The target was a DUF4411 domain-containing protein from Faecalibacterium, possibly just one domain of it. Its site was a largely helical surface bordered by loops, and the binder was a 70-residue minibinder.

Target sequence: MNQEVFLIDTNALLTPHLMYYPFDLAPSFWEQLEEKLKDGSVVLLDMVKNEITEGHDELSNWMKSLQGINIIDHRTPEIIEKYSRVLGAVQSNTCYKQSALAEWSRESVADPWLIATAAVRKLTIVTFEKKNGGLSPKNPSKNAKIPDVAIEFGVSVCDLYYMMRSLSFRL

Starting binder: MKLDLVSYVPPEDREEIKELQDKAEEAFKERGEKGMEKLLRKIRKNASPLITAIIRAYGEYLELKAEEEQ

Structure prediction before any mutation:
């Protein structure tokens, strides 16, 4: 049976670092996460890695210190083709305002790339983002959210705790 | 070899994307990444965010191909 493989979003690294598992109080979380990044149970999109390494904090230093981890290059043909589909879906969906497409079209925004990558590689996205419960054509949203768009591409989304339980984290 | 970037976009944009793919290939062949940067600056002035994002992604694919051929 294939084990579920997780693709971790930037906020699923930032939020634990800042709030739940600071390095000085919960080093075991980061040690276990490193092990899963090395064995391929958790994979990292290159854009997310780059975003974290541009920081000037302990999380950035930890990321830079990692060796032998599993990183996906977003520039592959299959991922780029799927990325165009993700943006096309946001453009054509009457539940979104033009500003949602404009934001997701920006070079620095990883969200559509995470969905495209997860769709191509059959990964589960780990994020703290929540569905927009008021999403409708009558009051279109200024923002697209990963959980809402991922459904359209058959991509599963989960929170950090689901991932930790699935991978048997013990703090 | 061209990726199919047009099947998923509004029909009215498909011919523009095909033309811009050709221009991106020419720009990259002649001047590499600098050629792509110049093309993208022109596109941003007149093209939609969707078209700009798609052609930028295509340029990144061309960069990857060039790296793999070395």
């Amino acid at each position: 049976m294939n084990q579920e493989v997780f693709l971790i979003d930037t906020n699923a690294l930032l939020t634990p670092h800042l709030m739940y598992y600071p390095f000085d109080l919960a080093p075991s979380f980061w040690e276990q996460l490193e092990e899963k990044l090395k064995d391929g149970s958790v994979v990292l999109l290159d854009m997310v890695k780059n975003e974290i390494t541009e920081g000037h904090d302990e999380l950035s230093n930890w990321m830079k210190s990692l060796q032998g981890i599993n990183i996906i290059d977003h520039r592959t043909p299959e991922i780029i083709e799927k990325y165009s589909r993700v943006l096309g879906a946001v453009q054509s969906n009457t539940c979104y305002k033009q500003s949602a497409l404009a934001e997701w079209s920006r070079e620095s925004v990883a969200d559509p790339w995470l969905i495209a990558t997860a769709a191509v590689r059959k990964l589960t996205i780990v994020t703290f983002e929540k569905k927009n419960g008021g999403l409708s054509p009558k009051n279109p949203s200024k923002n697209a959210k990963i959980p809402d768009v991922a459904i359209e591409f058959g991509v599963s989304v989960c929170d950090l705790y689901y991932m930790m339980r699935s991978l048997s984290f013990r703090l | 070899m061209k990726l199919d970037l047009v099947s998923y976009v509004p029909p009215e944009d498909r011919e523009e994307i095909k033309e811009l793919q050709d221009k991106a290939e020419e720009a990259f062949k002649e001047r590499g990444e600098k050629g792509m940067e110049k093309l993208l600056r022109k596109i941003r002035k007149n093209a939609s965010p969707l078209i700009t994002a798609i052609i930028r992604a295509y340029g990144e694919y061309l960069e990857l191909k060039a790296e793999e051929e070395q």

The site included the target's helical stretch from Pro77 to Ser92, along with Leu101, Ala102, Ser105, Trp113 and the loop residues His74, Arg75, Thr76 and Glu107. The binder met it with helix 3 and an N-terminal loop. Throughout, residues numbered above 70 are the target's and the rest are the binder's. Nothing was measured: all structures and outcomes were computed predictions.

Round 1 applied L50Q+A57V+Y61E to helix 3 of the starting design. Leu50 had packed on the target's Leu87 and Gln91, Ala57 on Ile80, Tyr83 and Trp113, and Tyr61 on Pro77 and Ile80. By the model, the variant was far less likely to bind. It could not be placed reliably, perhaps because three largely nonpolar contacts were disturbed at once.

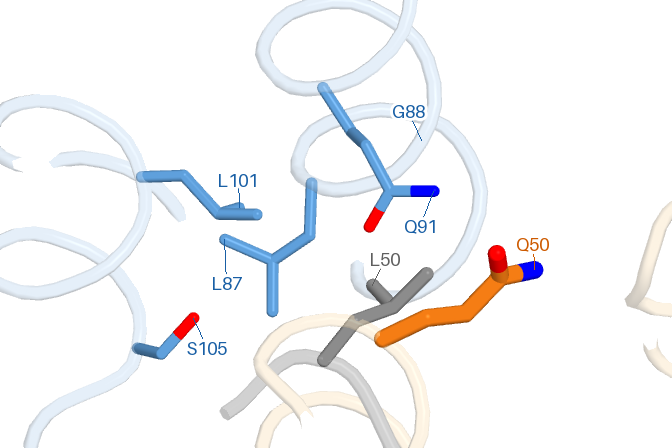
L50Q, overlaid on the earlier pose near Leu87, Gln91 and Leu101, with the old side chain gray, the new one orange and target residues blue. These views use one predicted model apiece and draw its polar contacts as dashes; the text goes by what most predictions agree on, which may be fewer bonds.

Round 2 tried Y8F+E60K+E67R. Tyr8 had hydrogen-bonded to Arg85, Glu60 had hydrogen-bonded to His74 and rested on Arg75, and Glu67 had formed a salt bridge with Arg75. The predicted chance of binding fell sharply. Phe8 lost the hydrogen bond, Lys60 kept the one to His74, and Arg67 faced Arg75 with the same charge. Repulsion may have contributed, although the binder's Glu63 took over the salt bridge.

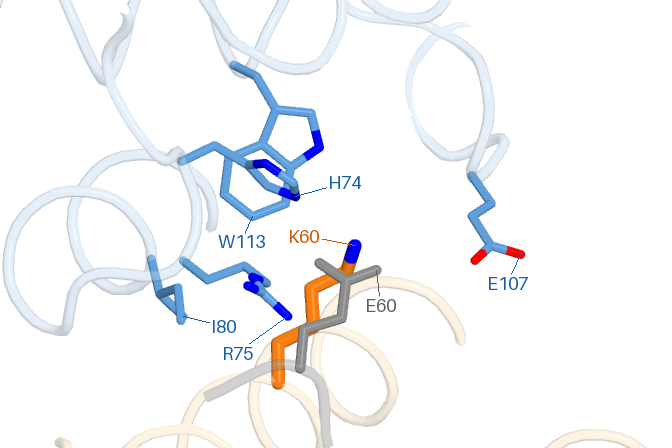
E60K beside His74, Arg75 and Trp113.

Round 3 made A57M, at the alanine lying against Ile80, Tyr83 and Trp113. The model judged binding far less likely and found no dependable pose. Methionine suits nonpolar surroundings, so the probable problem was lack of room.

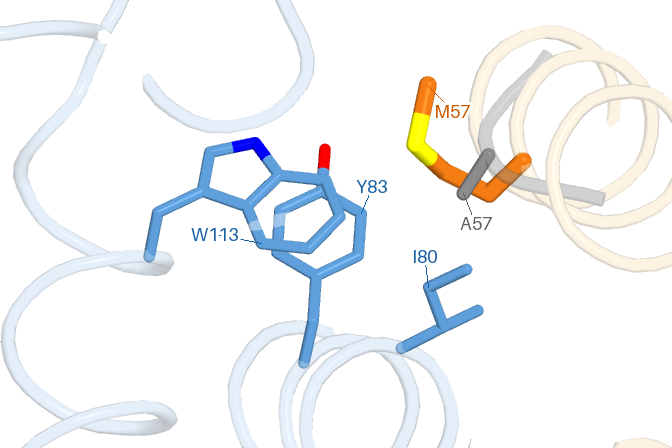
A57M with Ile80, Tyr83 and Trp113.

In round 4, L3V+L5S+Y8Q altered the loop, where Leu3 had packed on Pro77 and Ile80, Leu5 had grazed Ile80 and Ser84, and Tyr8 had bonded to Arg85. Binding was about as likely as before in the model, so the starting design stayed. Val3 had no lasting contact, Ser5 brushed Ser84, and Gln8 lay on Ser84 and Arg85. These loop side chains seemed replaceable, though a new hydrogen bond from the binder's Arg56 to Tyr83 may have offset losses.

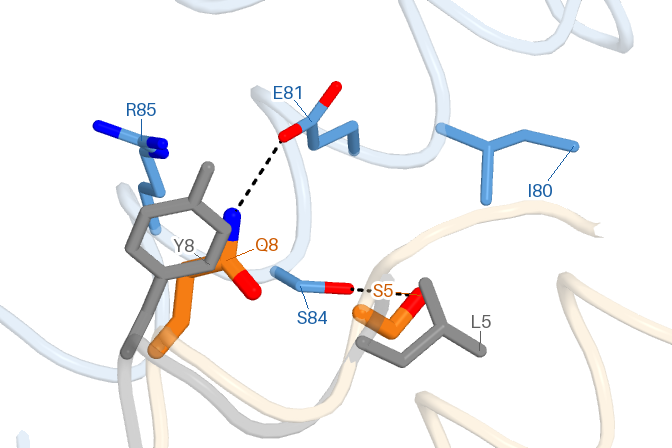
Y8Q and L5S near Ile80, Ser84 and Arg85.

Round 5, E67L, replaced the glutamate paired with Arg75. The variant was predicted to be less likely to bind. Leu67 made no sustained contact, suggesting that the charge pair had been useful.

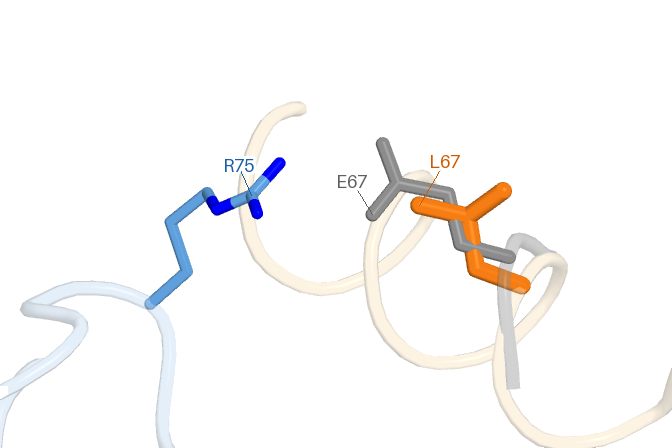
E67L opposite Arg75.

Round 6 combined S7T+P10K+R56Q. Ser7 had no regular partner, Pro10 had rested on Gln91, and Arg56 had bonded to the Ser105 backbone while lying against Glu107. The model rated this design more likely to bind, and it became the current lead. Thr7 remained unengaged, Lys10 made a backbone hydrogen bond to Gln91, and Gln56 hydrogen-bonded to Glu107. The binder's Asp4 also gained a backbone bond to Glu81, while Tyr8 lost its bond to Arg85. The new bonds plausibly helped, but no single edit could be credited.

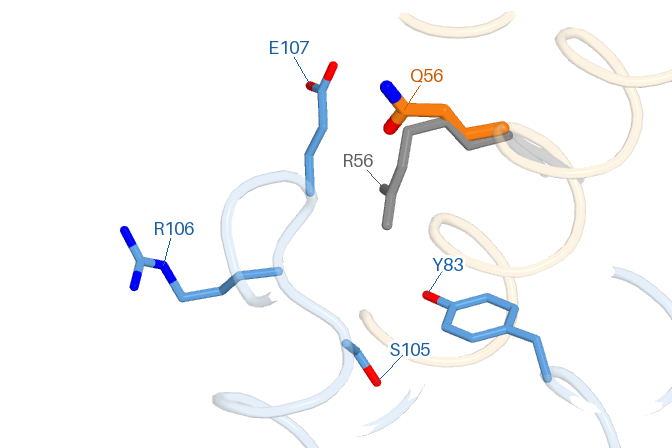
R56Q among Tyr83, Ser105 and Glu107.

Round 7 added L5V+Y8G+A57K to the current lead, in which Leu5 skimmed Ile80, Glu81 and Ser84, Tyr8 packed on Arg85, and Ala57 sat on Tyr83 and Trp113. Binding became far less likely, by the model. Val5 packed on Ser84, Gly8 made only glancing contacts, and Lys57 reached His74, while the Glu60–His74 and Glu67–Arg75 links disappeared. Given round 3, crowding at position 57 was the likeliest cause.

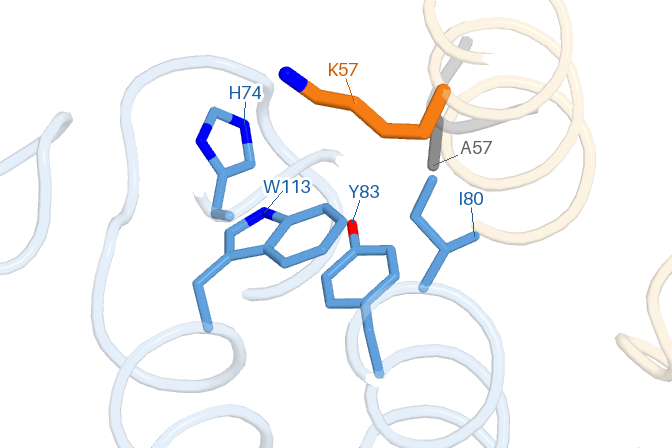
A57K near His74, Tyr83 and Trp113.

Round 8 tested Y8F+P49T+L50Q. Tyr8 had lain on Arg85, Pro49 on Ala102, and Leu50 on Leu87, Gln91 and Leu101. The model put this variant well below the current lead in likelihood of binding. Phe8 moved to Ile80, Glu81 and Ser84, and Thr49 to Leu101. Gln50 bonded to the Ser84 backbone but left both leucines, and the binder's Lys10 lost Gln91. Giving up nonpolar packing at position 50 may have been costly, though that edit was not isolated.

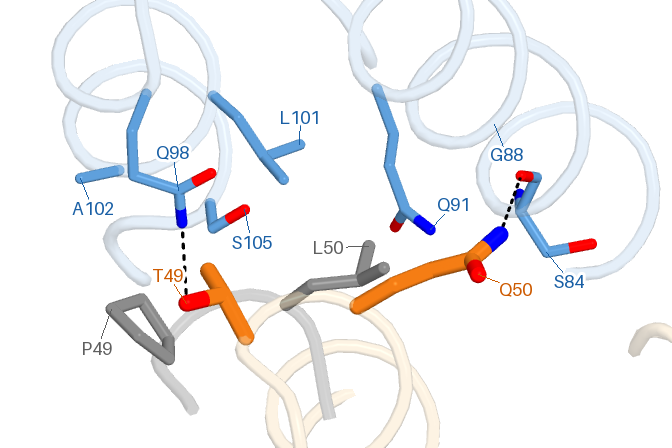
L50Q and P49T around Ser84, Gln91, Leu101 and Ala102.

Round 9 was K10L, at the lysine that touched Gln91 and bonded to it through the backbone. The modelled likelihood of binding hardly moved, and lysine was retained. Leu10 kept both contacts, so the positive charge appeared unnecessary.

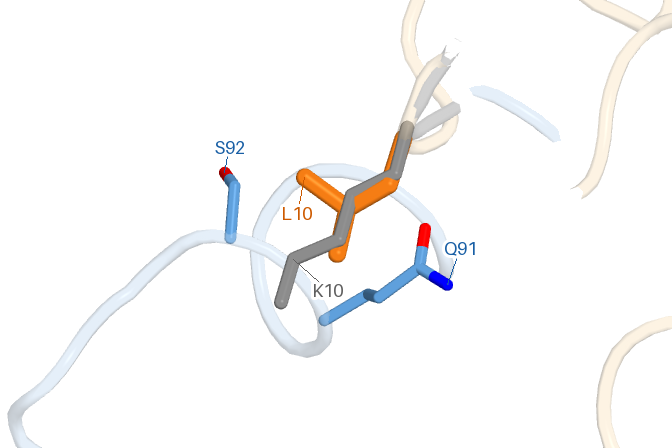
K10L next to Gln91 and Ser92.

Round 10 made L5I, where leucine only grazed Ile80, Glu81 and Ser84. The model found the result less likely to bind. Ile5 grazed the same residues, so the contacts did not explain the drop.

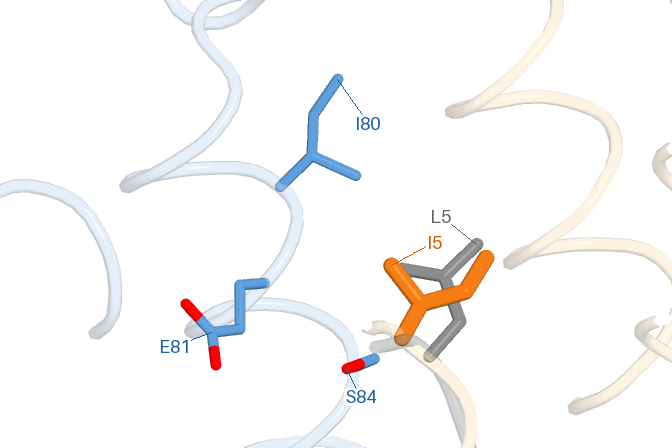
L5I by Ile80, Glu81 and Ser84.

In round 11, Y61T replaced the ring covering Pro77 and Ile80. This made binding far less likely in the prediction. Thr61 hydrogen-bonded to the Arg75 backbone but lost that packing, suggesting that one polar bond could not substitute for a broad nonpolar contact.

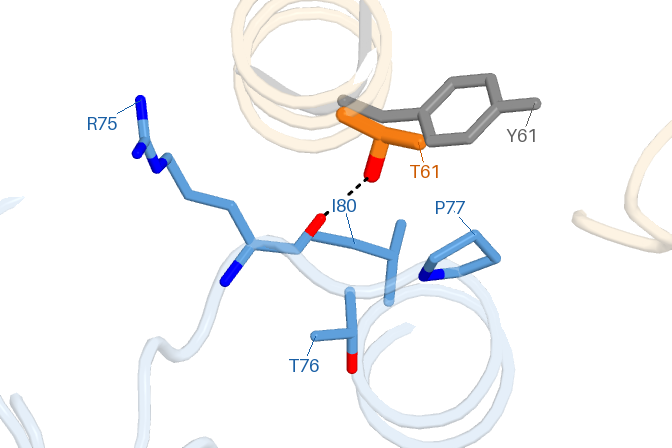
Y61T with Arg75, Pro77 and Ile80.

Round 12 tried L3F on the leucine against Pro77, Ile80 and Glu81. The variant was modelled as about equally likely to bind and was not carried forward. Phe3 still covered Pro77 and Ile80, while Tyr8 shifted and the backbone bonds at positions 4 and 10 were lost. The loop apparently accommodated the ring without net benefit.

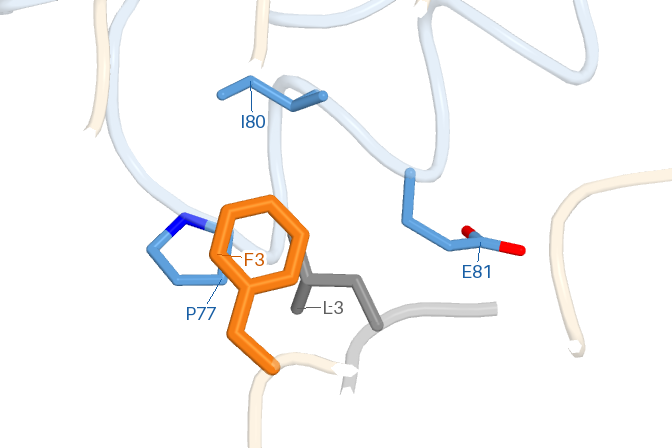
L3F against Pro77, Ile80 and Glu81.

Round 13 made Y8G alone, removing the side chain that packed on Arg85. By the model, binding was more likely, and this became the current lead. Gly8 only brushed Arg85, Gly88, Ala89 and Ser92, but the binder's Asp4 gained a salt bridge to Arg85. Removing the ring may have let that pair form. The same bridge had appeared in round 7, where the other edits presumably outweighed it.

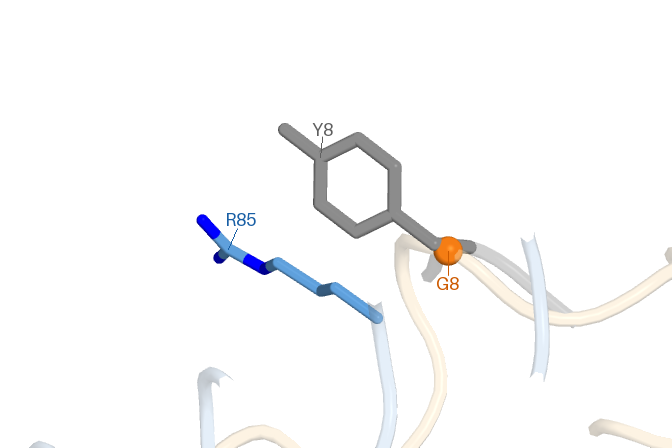
Y8G beside Arg85.

Round 14 brought K2E+D4I+E63R. Lys2 had lightly touched Glu81 and Glu63 had skimmed Arg75, while Asp4 held the Arg85 salt bridge and a backbone bond to Glu81. The model considered binding much less likely. Glu2 had no stable contact, Ile4 lost both links, Arg63 still skimmed Arg75, and packing by Leu3 and Pro49 diminished. All three edits made the charges less complementary to the nearby target residues, a possible explanation.

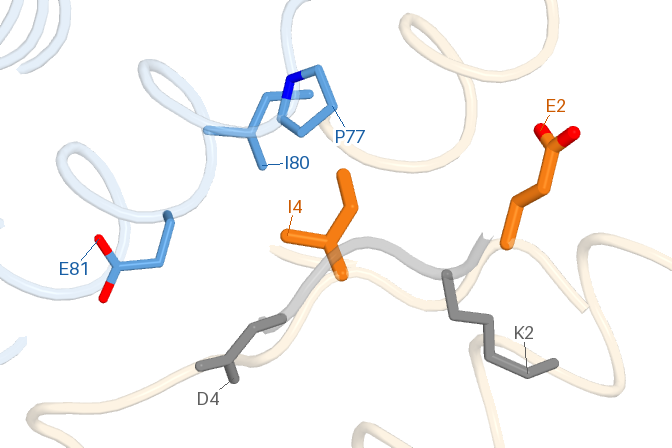
D4I and K2E near Pro77, Ile80 and Glu81, with the earlier binder overlaid on the new pose.

Round 15, D4K, reversed the charge of the aspartate linked to Glu81 and Arg85. Binding was predicted to be less likely. Lys4 kept the backbone bond to Glu81 but lost the salt bridge, pointing to the value of an acid here.

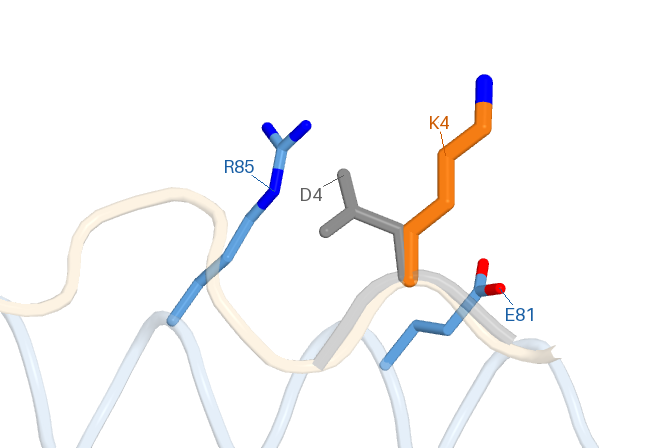
D4K with Glu81 and Arg85.

Round 16 made E60A. Glu60 had bonded to His74 and packed on Arg75, close to the like-charged Glu107. The model saw little change in the likelihood of binding, and the current lead stood. Ala60 still touched Arg75, but the His74 bond and the Gln56–Glu107 bond were gone. Relief of repulsion may have balanced those losses.

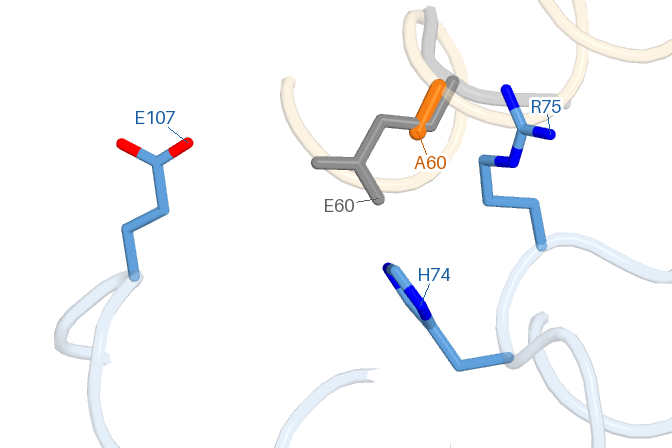
E60A among His74, Arg75 and Glu107.

Round 17 applied K10E+L50I+A57E. Lys10 had engaged Gln91, Leu50 had packed on Leu87, Gln91 and Leu101, and Ala57 on Tyr83 and Trp113. The variant was far less likely to bind, according to the model, and had no trustworthy pose. A larger, charged residue at position 57 was the main suspect, although the other edits could have contributed.

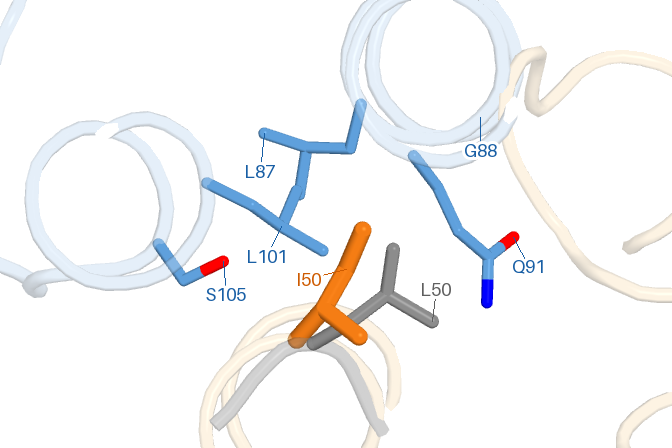
L50I, overlaid on the earlier pose near Leu87, Gln91 and Leu101.

The best design came from round 13 and carried S7T+Y8G+P10K+R56Q. By the model it was far more likely to bind than the start, and its interface was confidently predicted.

Final binder: MKLDLVTGVKPEDREEIKELQDKAEEAFKERGEKGMEKLLRKIRKNASPLITAIIQAYGEYLELKAEEEQ

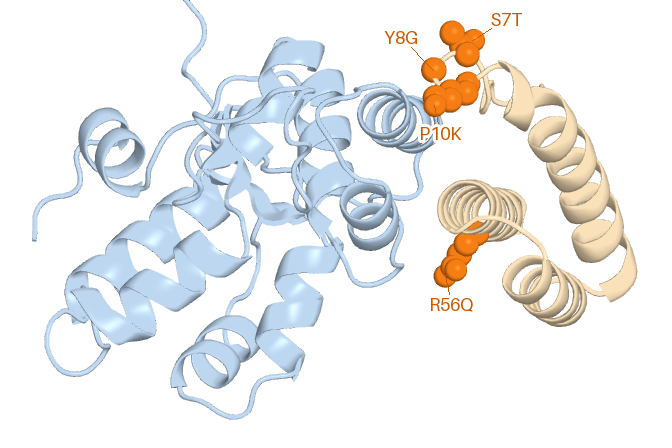
The final complex, with the target pale blue, the binder pale orange and side chains changed from the start as orange spheres.

For this target, the predictions favored a close-fitting helix 3, with small Ala57 against Tyr83 and Trp113 and the large ring of Tyr61 over Pro77 and Ile80. Leu50 against Leu87 and Leu101 also looked worth keeping, though it was only ever changed alongside other residues. Acids at positions 4 and 67 suited the target's Arg85 and Arg75, and glycine was preferred to tyrosine at position 8. Gln56 and the backbone bond from position 10 to Gln91 arrived together, so their separate value remained unknown. Positions 3, 10 and 60 tolerated some substitution. The predictions argued against enlarging residue 57, putting a small polar residue at 61, placing isoleucine at 5, or removing the acids facing the two arginines.